Scientist: The target is a chagasin domain-containing protein of the I42 proteinase inhibitor family, from Bacillales.

Target sequence: MQQVGLESNGQMLTLQVQKQLEILLPSNPTTGYMWVEIHKGDMKFFRLDSSDIITDGSIEQYGKGGHQRWLITSISPGQSDILFRYQQPWDDTTIDQTFQLTVVVSV

Starting nanobody, numbered sequentially along its chain: QVQLVESGGGLVQAGDSLRLSCAASGRTDTIYLMGWFRQAPGKERERVASINVRAGVTDYADSVKGRFTISRDNAKRTLYLQMNTLKPEDTAVYYCAAVDNRATVYWGQGTQVTVSS

Predicted starting complex, target first:
Amino acid sequence: MQQVGLESNGQMLTLQVQKQLEILLPSNPTTGYMWVEIHKGDMKFFRLDSSDIITDGSIEQYGKGGHQRWLITSISPGQSDILFRYQQPWDDTTIDQTFQLTVVVSV
Amino acid sequence: QVQLVESGGGLVQAGDSLRLSCAASGRTDTIYLMGWFRQAPGKERERVASINVRAGVTDYADSVKGRFTISRDNAKRTLYLQMNTLKPEDTAVYYCAAVDNRATVYWGQGTQVTVSS
């Protein structure tokens, strides 16, 4: 299973039909910041699923971060973008970073 | 999948205290951040206080530091805002908010707090 992180921001990635791509982005929810899904892509071409925040085995009160994880499962040929923003989810004035990925599904 | 219901608002006089409650129901085990916001007429909604429910770290707007205390009772799934030394400028609709582990934000319906001089 292919896995990508922040280094893939702004890139185009191709998946064959019925394959998976895992996205891991660093996130530290103790600061109130998380990646917020702005555009989830077109469900005709792929499904985007999110899971709980992954830490390195523990959640500590200070100085330690984890990852937010998404799983893309390709469905049918096509292309769509996803867009995430790293912000305090309840305050759109706090956008710190963006992550954009173009997902191309091919036979 | 999370519902929030505020209570405890009302009309009080300057200098009085008031305690707001926010009852959470549904999938509350996924919540990591909770807070209180307020909106006065003609103004934008502003954050009053927040708490990271796992780490217990709190944060307050400068205008309420030393007067307001946010707390949570995990067993009762209830968030509190203890408001002491109330001022007329604290008059607003107060909203409870929560953020789950997928960054979804949930809002309550709001409760009115009115502080007369």

Every structure and outcome here is computed, with no experiment behind it.

Is the binder predicted to attach better after M34→Y + R102→K + A103→Y? Its M34 grazes target W90, R102 hydrogen-bonds to target S50, and A103 rests on target M34, V36 and P89.

Colleague: No, it is predicted to attach far less well, and no reliable pose emerges. Tyrosine may be too large for alanine's space, and lysine offers fewer hydrogen bonds than arginine, but the effects can't be separated.

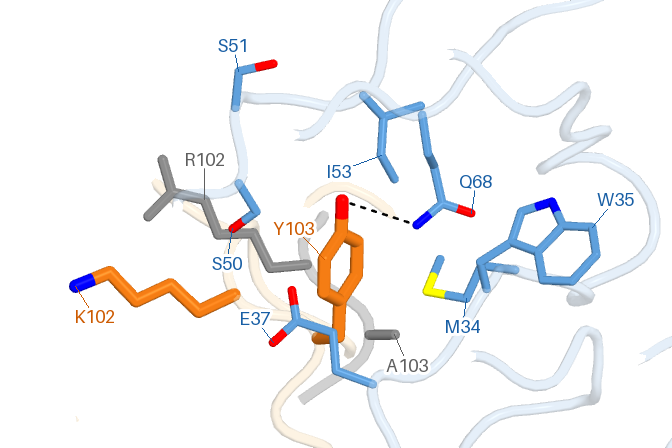
A103→Y and R102→K near target M34, S50 and S51, with old side chains gray, new ones orange and target residues blue. In every panel, a dashed line is a polar contact in that particular model; the text follows the consensus of the predictions, so the two can differ.

Scientist: Is R54→F + N101→L expected to hold on as well as before? R54, in CDR2, has no steady contact, while N101, in CDR3, hydrogen-bonds to target D52.

Colleague: Yes, and even better in the prediction, so this becomes the baseline. F54 packs against target P29 and I59. L101 lies against target D52, and its backbone hydrogen-bonds to that of target I53. Binder Y32 and N52 gain hydrogen bonds to the backbone of target G32 and T30, respectively, though R102 loses those to target S50. Added nonpolar packing and backbone bonding probably outweigh the losses.

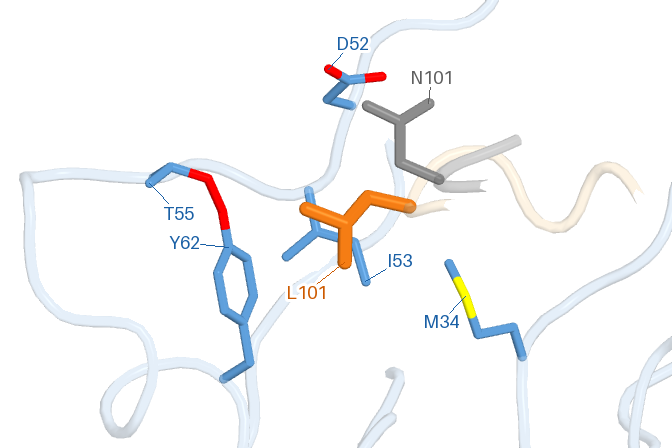
N101→L beside target D52 and I53.

Scientist: Is L101→N + R102→N likely to hurt? L101 has that backbone bond, and R102 now lies along target S51 and forms a salt bridge with target D52.

Colleague: Yes, it likely hurts. Both asparagines only graze target M34, with N102 also brushing target S51. A short, neutral side chain cannot replace arginine's charge pairing, which may help hold CDR3 in place.

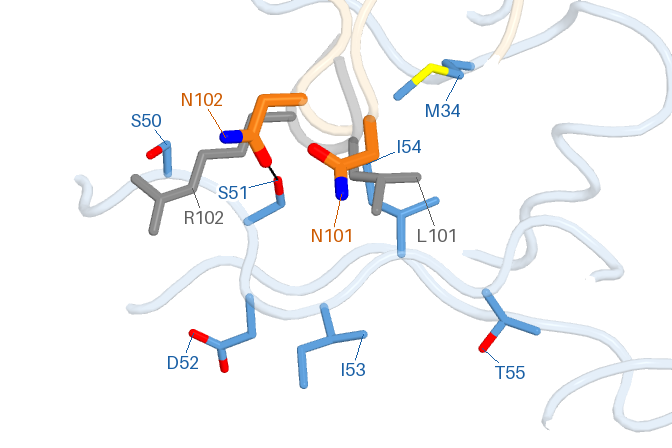
L101→N and R102→N near target M34, S51, D52 and I53.

Scientist: Is T30→R + Y32→V + N52→F predicted to bind more tightly than the baseline? In CDR1, T30 grazes target D52, and Y32 covers target P29, G32 and M34. Binder N52 hydrogen-bonds to the backbone of target P29 and T30.

Colleague: No, less tightly, by prediction. R30 finds no steady partner, V32 keeps only target M34, and F52 packs on target P29 and T30 without hydrogen bonding. The pose shifts, and CDR3 loses its backbone bond and salt bridge. Losing both a broad ring and a hydrogen-bond donor plausibly loosens the fit.

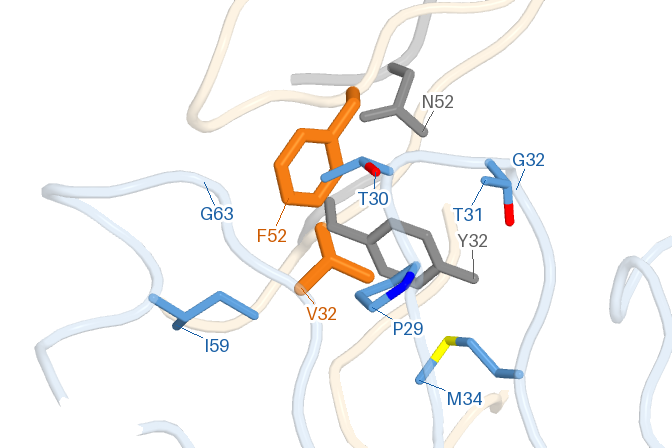
N52→F and Y32→V around target P29, T30, G32 and M34.

Scientist: Is the binder expected to attach better after L33→N + S50→A? Both of these binder residues pack against target W90.

Colleague: No, predicted attachment is far weaker. Both replacements still touch W90, and binder R47 gains a hydrogen bond to target Q88, but L101 leaves target D52. Those contacts hardly explain so large a drop, though polar asparagine may suit the tryptophan ring less than leucine does.

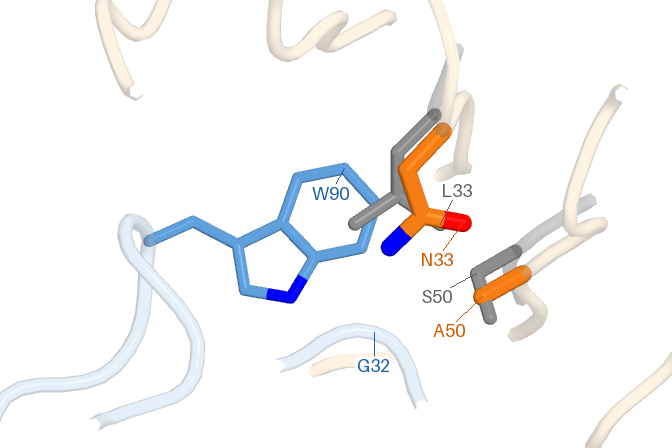
L33→N and S50→A near target G32 and W90.

Scientist: Is F54→R + V99→A + L101→N predicted to hold on as well? F54 touches target P29 and I59, V99 touches target P89 and W90, and L101 bonds to target I53.

Colleague: No, it is expected to hold on less well. R54 only brushes target D52, A99 no longer reaches W90, and N101 trades the backbone bond for a hydrogen bond to D52. This undoes the earlier gain and trims the packing around W90, so both may contribute.

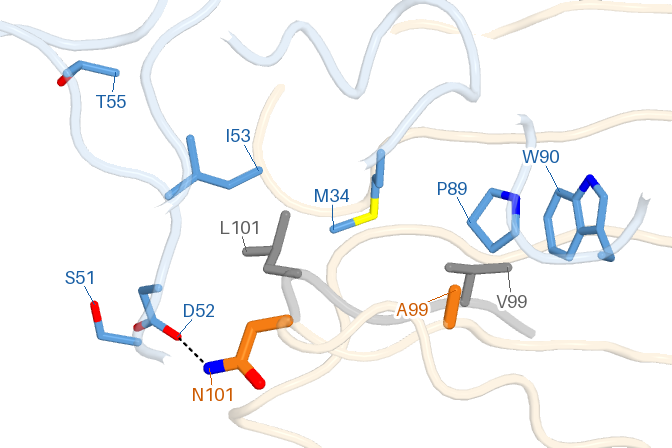
L101→N and V99→A with target D52, I53, P89 and W90.

Scientist: Would G35→D + N52→S + A97→P harm the interaction? Binder G35 barely reaches target W90, A97 packs against it, and N52 bonds to the backbone of target P29 and T30.

Colleague: Yes, severely in the prediction, with no dependable pose. Aspartate could bury a charge beside W90, serine may be too short for asparagine's bonds, and proline could distort the strand leading into CDR3.

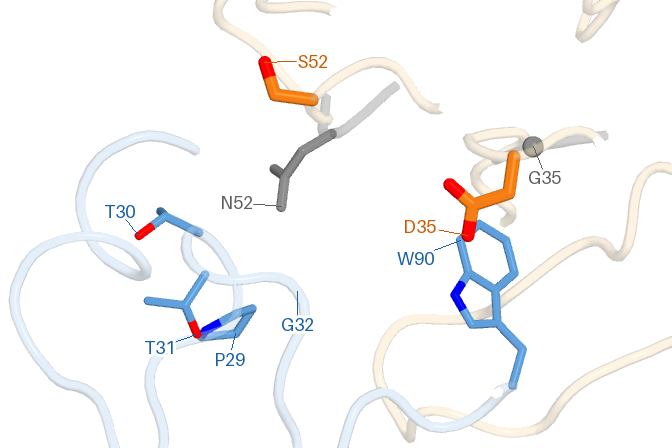
N52→S and G35→D near target P29, T30 and W90, with the variant laid onto the earlier design's pose.

Scientist: Is D29→S + F54→R + V57→I expected to be a tighter binder than the baseline? Binder D29 and V57 have no steady contacts, and F54 rests on target P29 and I59.

Colleague: No, its predicted binding is weaker. S29 stays unengaged, I57 reaches target Y62, and R54 merely skims target I59. R102 regains a bond to the target S50 backbone, but L101 loses its hold on target D52 and I53. Removing the ring at 54 may loosen neighboring contacts too.

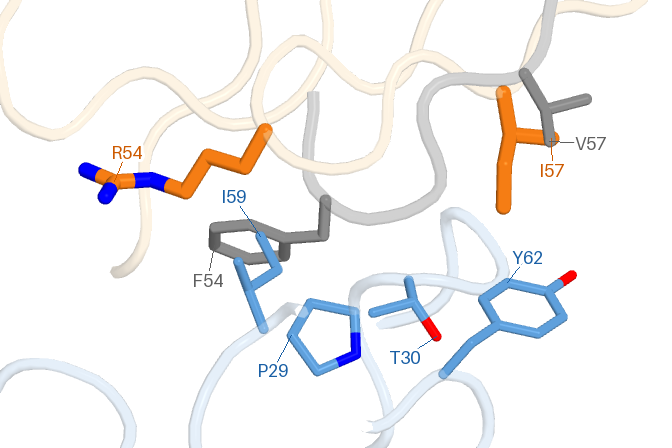
F54→R and V57→I near target P29, I59 and Y62.

Scientist: Does F54→L + L101→I + V105→I improve the predicted attachment? F54 meets target P29 and I59, L101 meets target D52 and I53, and V105 meets target P89 and W90.

Colleague: No, the modelled attachment is poorer. L54 keeps both partners and adds target T30, and I105 keeps valine's. I101, however, moves to target I59 and Y62 and lacks the backbone bond. Isoleucine branches closer to the backbone than leucine, so shape may matter here as well as hydrophobicity.

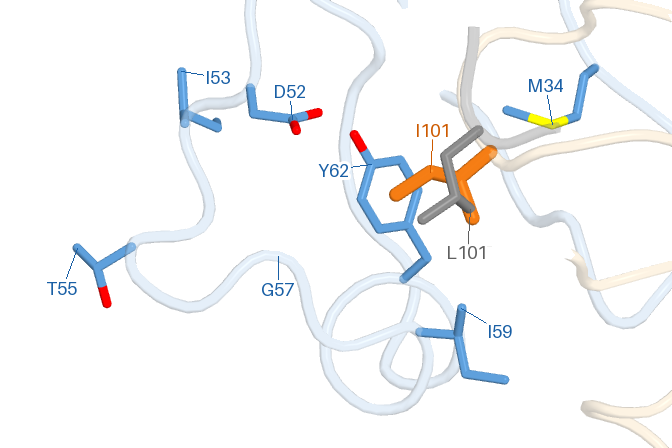
L101→I among target D52, I53, I59 and Y62.

Scientist: Is D100→M + V105→I expected to keep its grip? In CDR3, D100 grazes target M34, and V105 sits on target P89 and W90.

Colleague: No, the predicted grip is far weaker, with no trustworthy pose. I105 gave a pose in the previous step, so suspicion falls on D100→M. The aspartate may shape the loop, though its slight target contact can't show that.

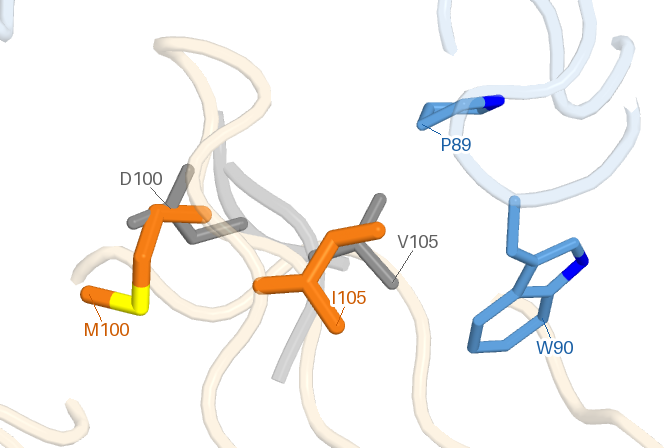
V105→I and D100→M, with target P89 and W90.

Scientist: Is L33→F + G35→P likely to weaken the interaction? Binder L33 packs against target W90, which G35 just brushes.

Colleague: Yes, a large loss is predicted. F33 touches target G32 and W90, P35 has no steady contact, and the pose shifts. R102 gains a hydrogen bond to target S50, but Y32 leaves target G32 and binder S50 leaves W90. A larger ring or a rigid proline may distort the site that receives the tryptophan.

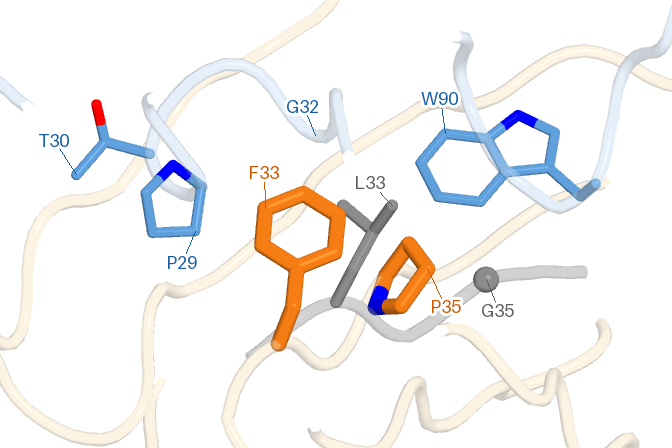
L33→F and G35→P near target G32 and W90.

Scientist: Is Y32→D + L33→N expected to bind more tightly than the baseline? Y32 spans target P29, G32 and M34, and L33 contacts target W90.

Colleague: No, far less tightly, as computed. D32 only skims target P29 and M34, while N33 gives up W90 for a hydrogen bond to the P29 backbone. L101 also loses target D52 and I53. Small polar groups seem poor cover for this largely nonpolar surface.

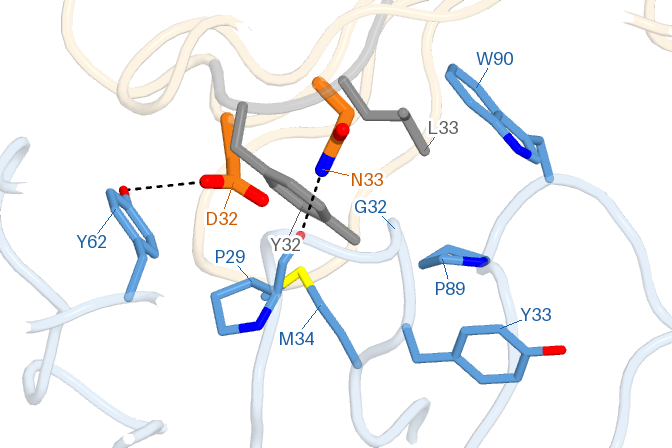
Y32→D and L33→N around target P29, G32, M34 and W90.

Scientist: Is the modelled attachment better after G35→S + L101→T + R102→M? Binder G35 borders target W90, L101 bonds to target I53, and R102 pairs with target D52.

Colleague: No, it is predicted to be much worse, and no convincing pose forms. Methionine cannot make the salt bridge, threonine branches near the backbone, and serine may crowd glycine's space. Any of these could be responsible.

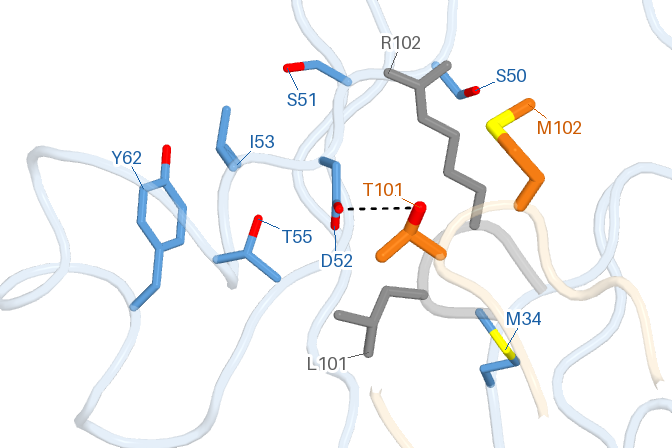
L101→T and R102→M near target S51, D52 and I53.

Scientist: Is T30→V + Y32→W expected to hold on as well? Binder T30 grazes target D52. Y32 packs on target P29, G32 and M34 and hydrogen-bonds to the G32 backbone.

Colleague: Yes, and the predicted hold improves, making this the baseline. V30 still only grazes D52. W32 covers the same residues without the hydrogen bond, and binder N52 stops packing on target T30. The broader ring may fill the patch better, though valine's share isn't isolated.

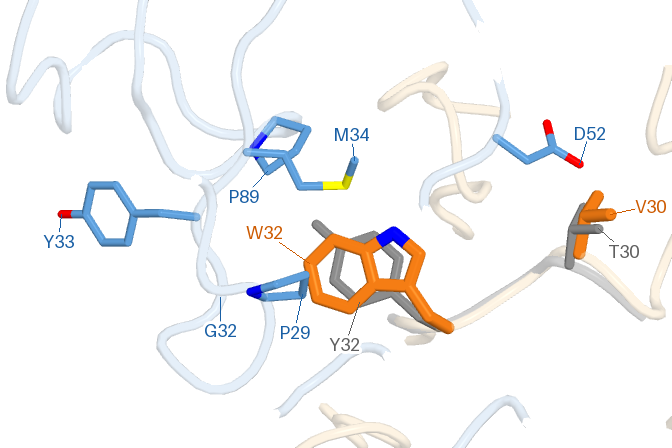
Y32→W and T30→V with target P29, G32, M34 and D52.

Scientist: Would W32→Y + F54→R hurt? W32 lies on target P29, G32 and M34, and F54 now lies on target P29, T30 and I59.

Colleague: Yes, it likely hurts a great deal. The pose shifts, Y32 swaps target G32 for I53, and R54 forms a salt bridge with target D52. Binder A55 leaves target T30, L101 loses its backbone bond, and R102 comes off target S51. The new charge pair apparently cannot replace the aromatic packing around target P29.

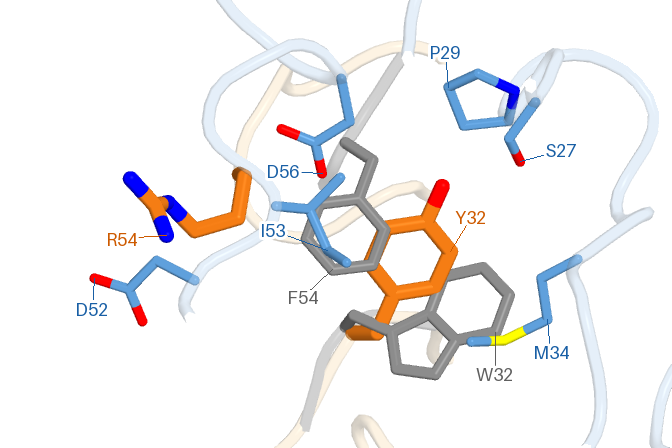
W32→Y and F54→R near target P29, M34, D52 and I53, with the old binder laid onto the new pose.

Scientist: Is I31→L + M34→W + T104→I predicted to bind more tightly than the baseline? Binder I31 grazes target I59, binder M34 grazes target W90, and T104 has no steady contact.

Colleague: Yes, more tightly in the prediction, so these substitutions are kept. L31 and I104 have no steady contacts, and W34 still only brushes W90. The contacts don't explain the gain, although better support for the binder's loops is possible.

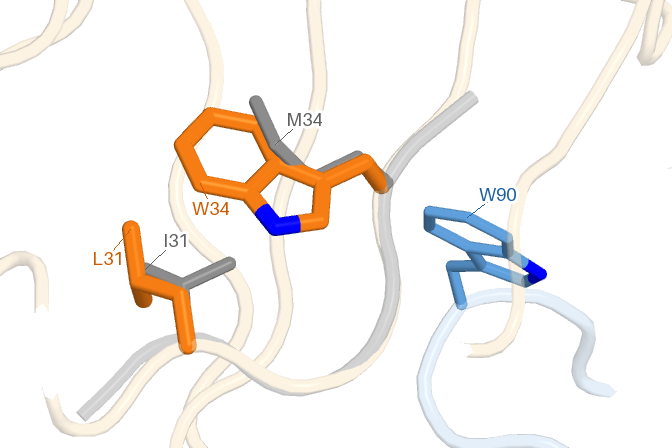
M34→W and I31→L, with target W90.

Scientist: Which design is best overall?

Colleague: That one, carrying T30→V + I31→L + Y32→W + M34→W + R54→F + N101→L + T104→I. Its predicted binding is far better than the start's, and its modelled interface is confident.

Final sequence: QVQLVESGGGLVQAGDSLRLSCAASGRTDVLWLWGWFRQAPGKERERVASINVFAGVTDYADSVKGRFTISRDNAKRTLYLQMNTLKPEDTAVYYCAAVDLRAIVYWGQGTQVTVSS

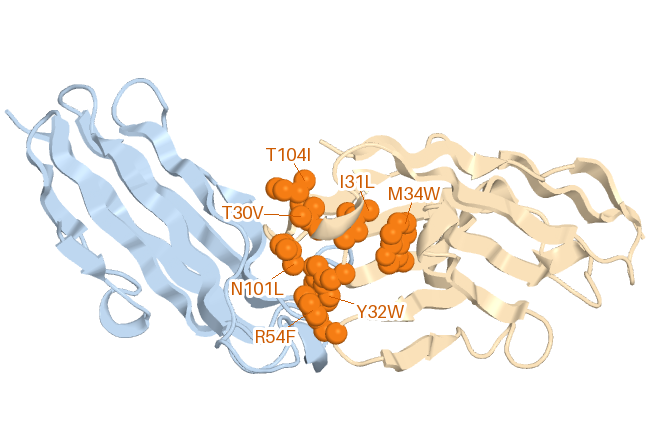
The whole final complex, with the target pale blue, the binder pale orange and side chains that differ from the start as orange spheres.

Scientist: What does this target want from a binder?

Colleague: The predictions favor a largely nonpolar cradle for target W90, built from binder L33, F37, S50, A97, V99 and V105. They favor aromatic rings at binder 32 and 54 around target P29, with N52 bonding to the backbone of target P29 and T30. In CDR3, they favor leucine at 101, whose backbone pairs with target I53, arginine at 102 for target D52, and a small A103 against target M34.

They disfavor designs with small side chains at binder 32, asparagine at 33, arginine at 54, proline at 35 or 97, or replacements for G35, D100 or R102. Every step combines substitutions, so each individual preference remains an inference.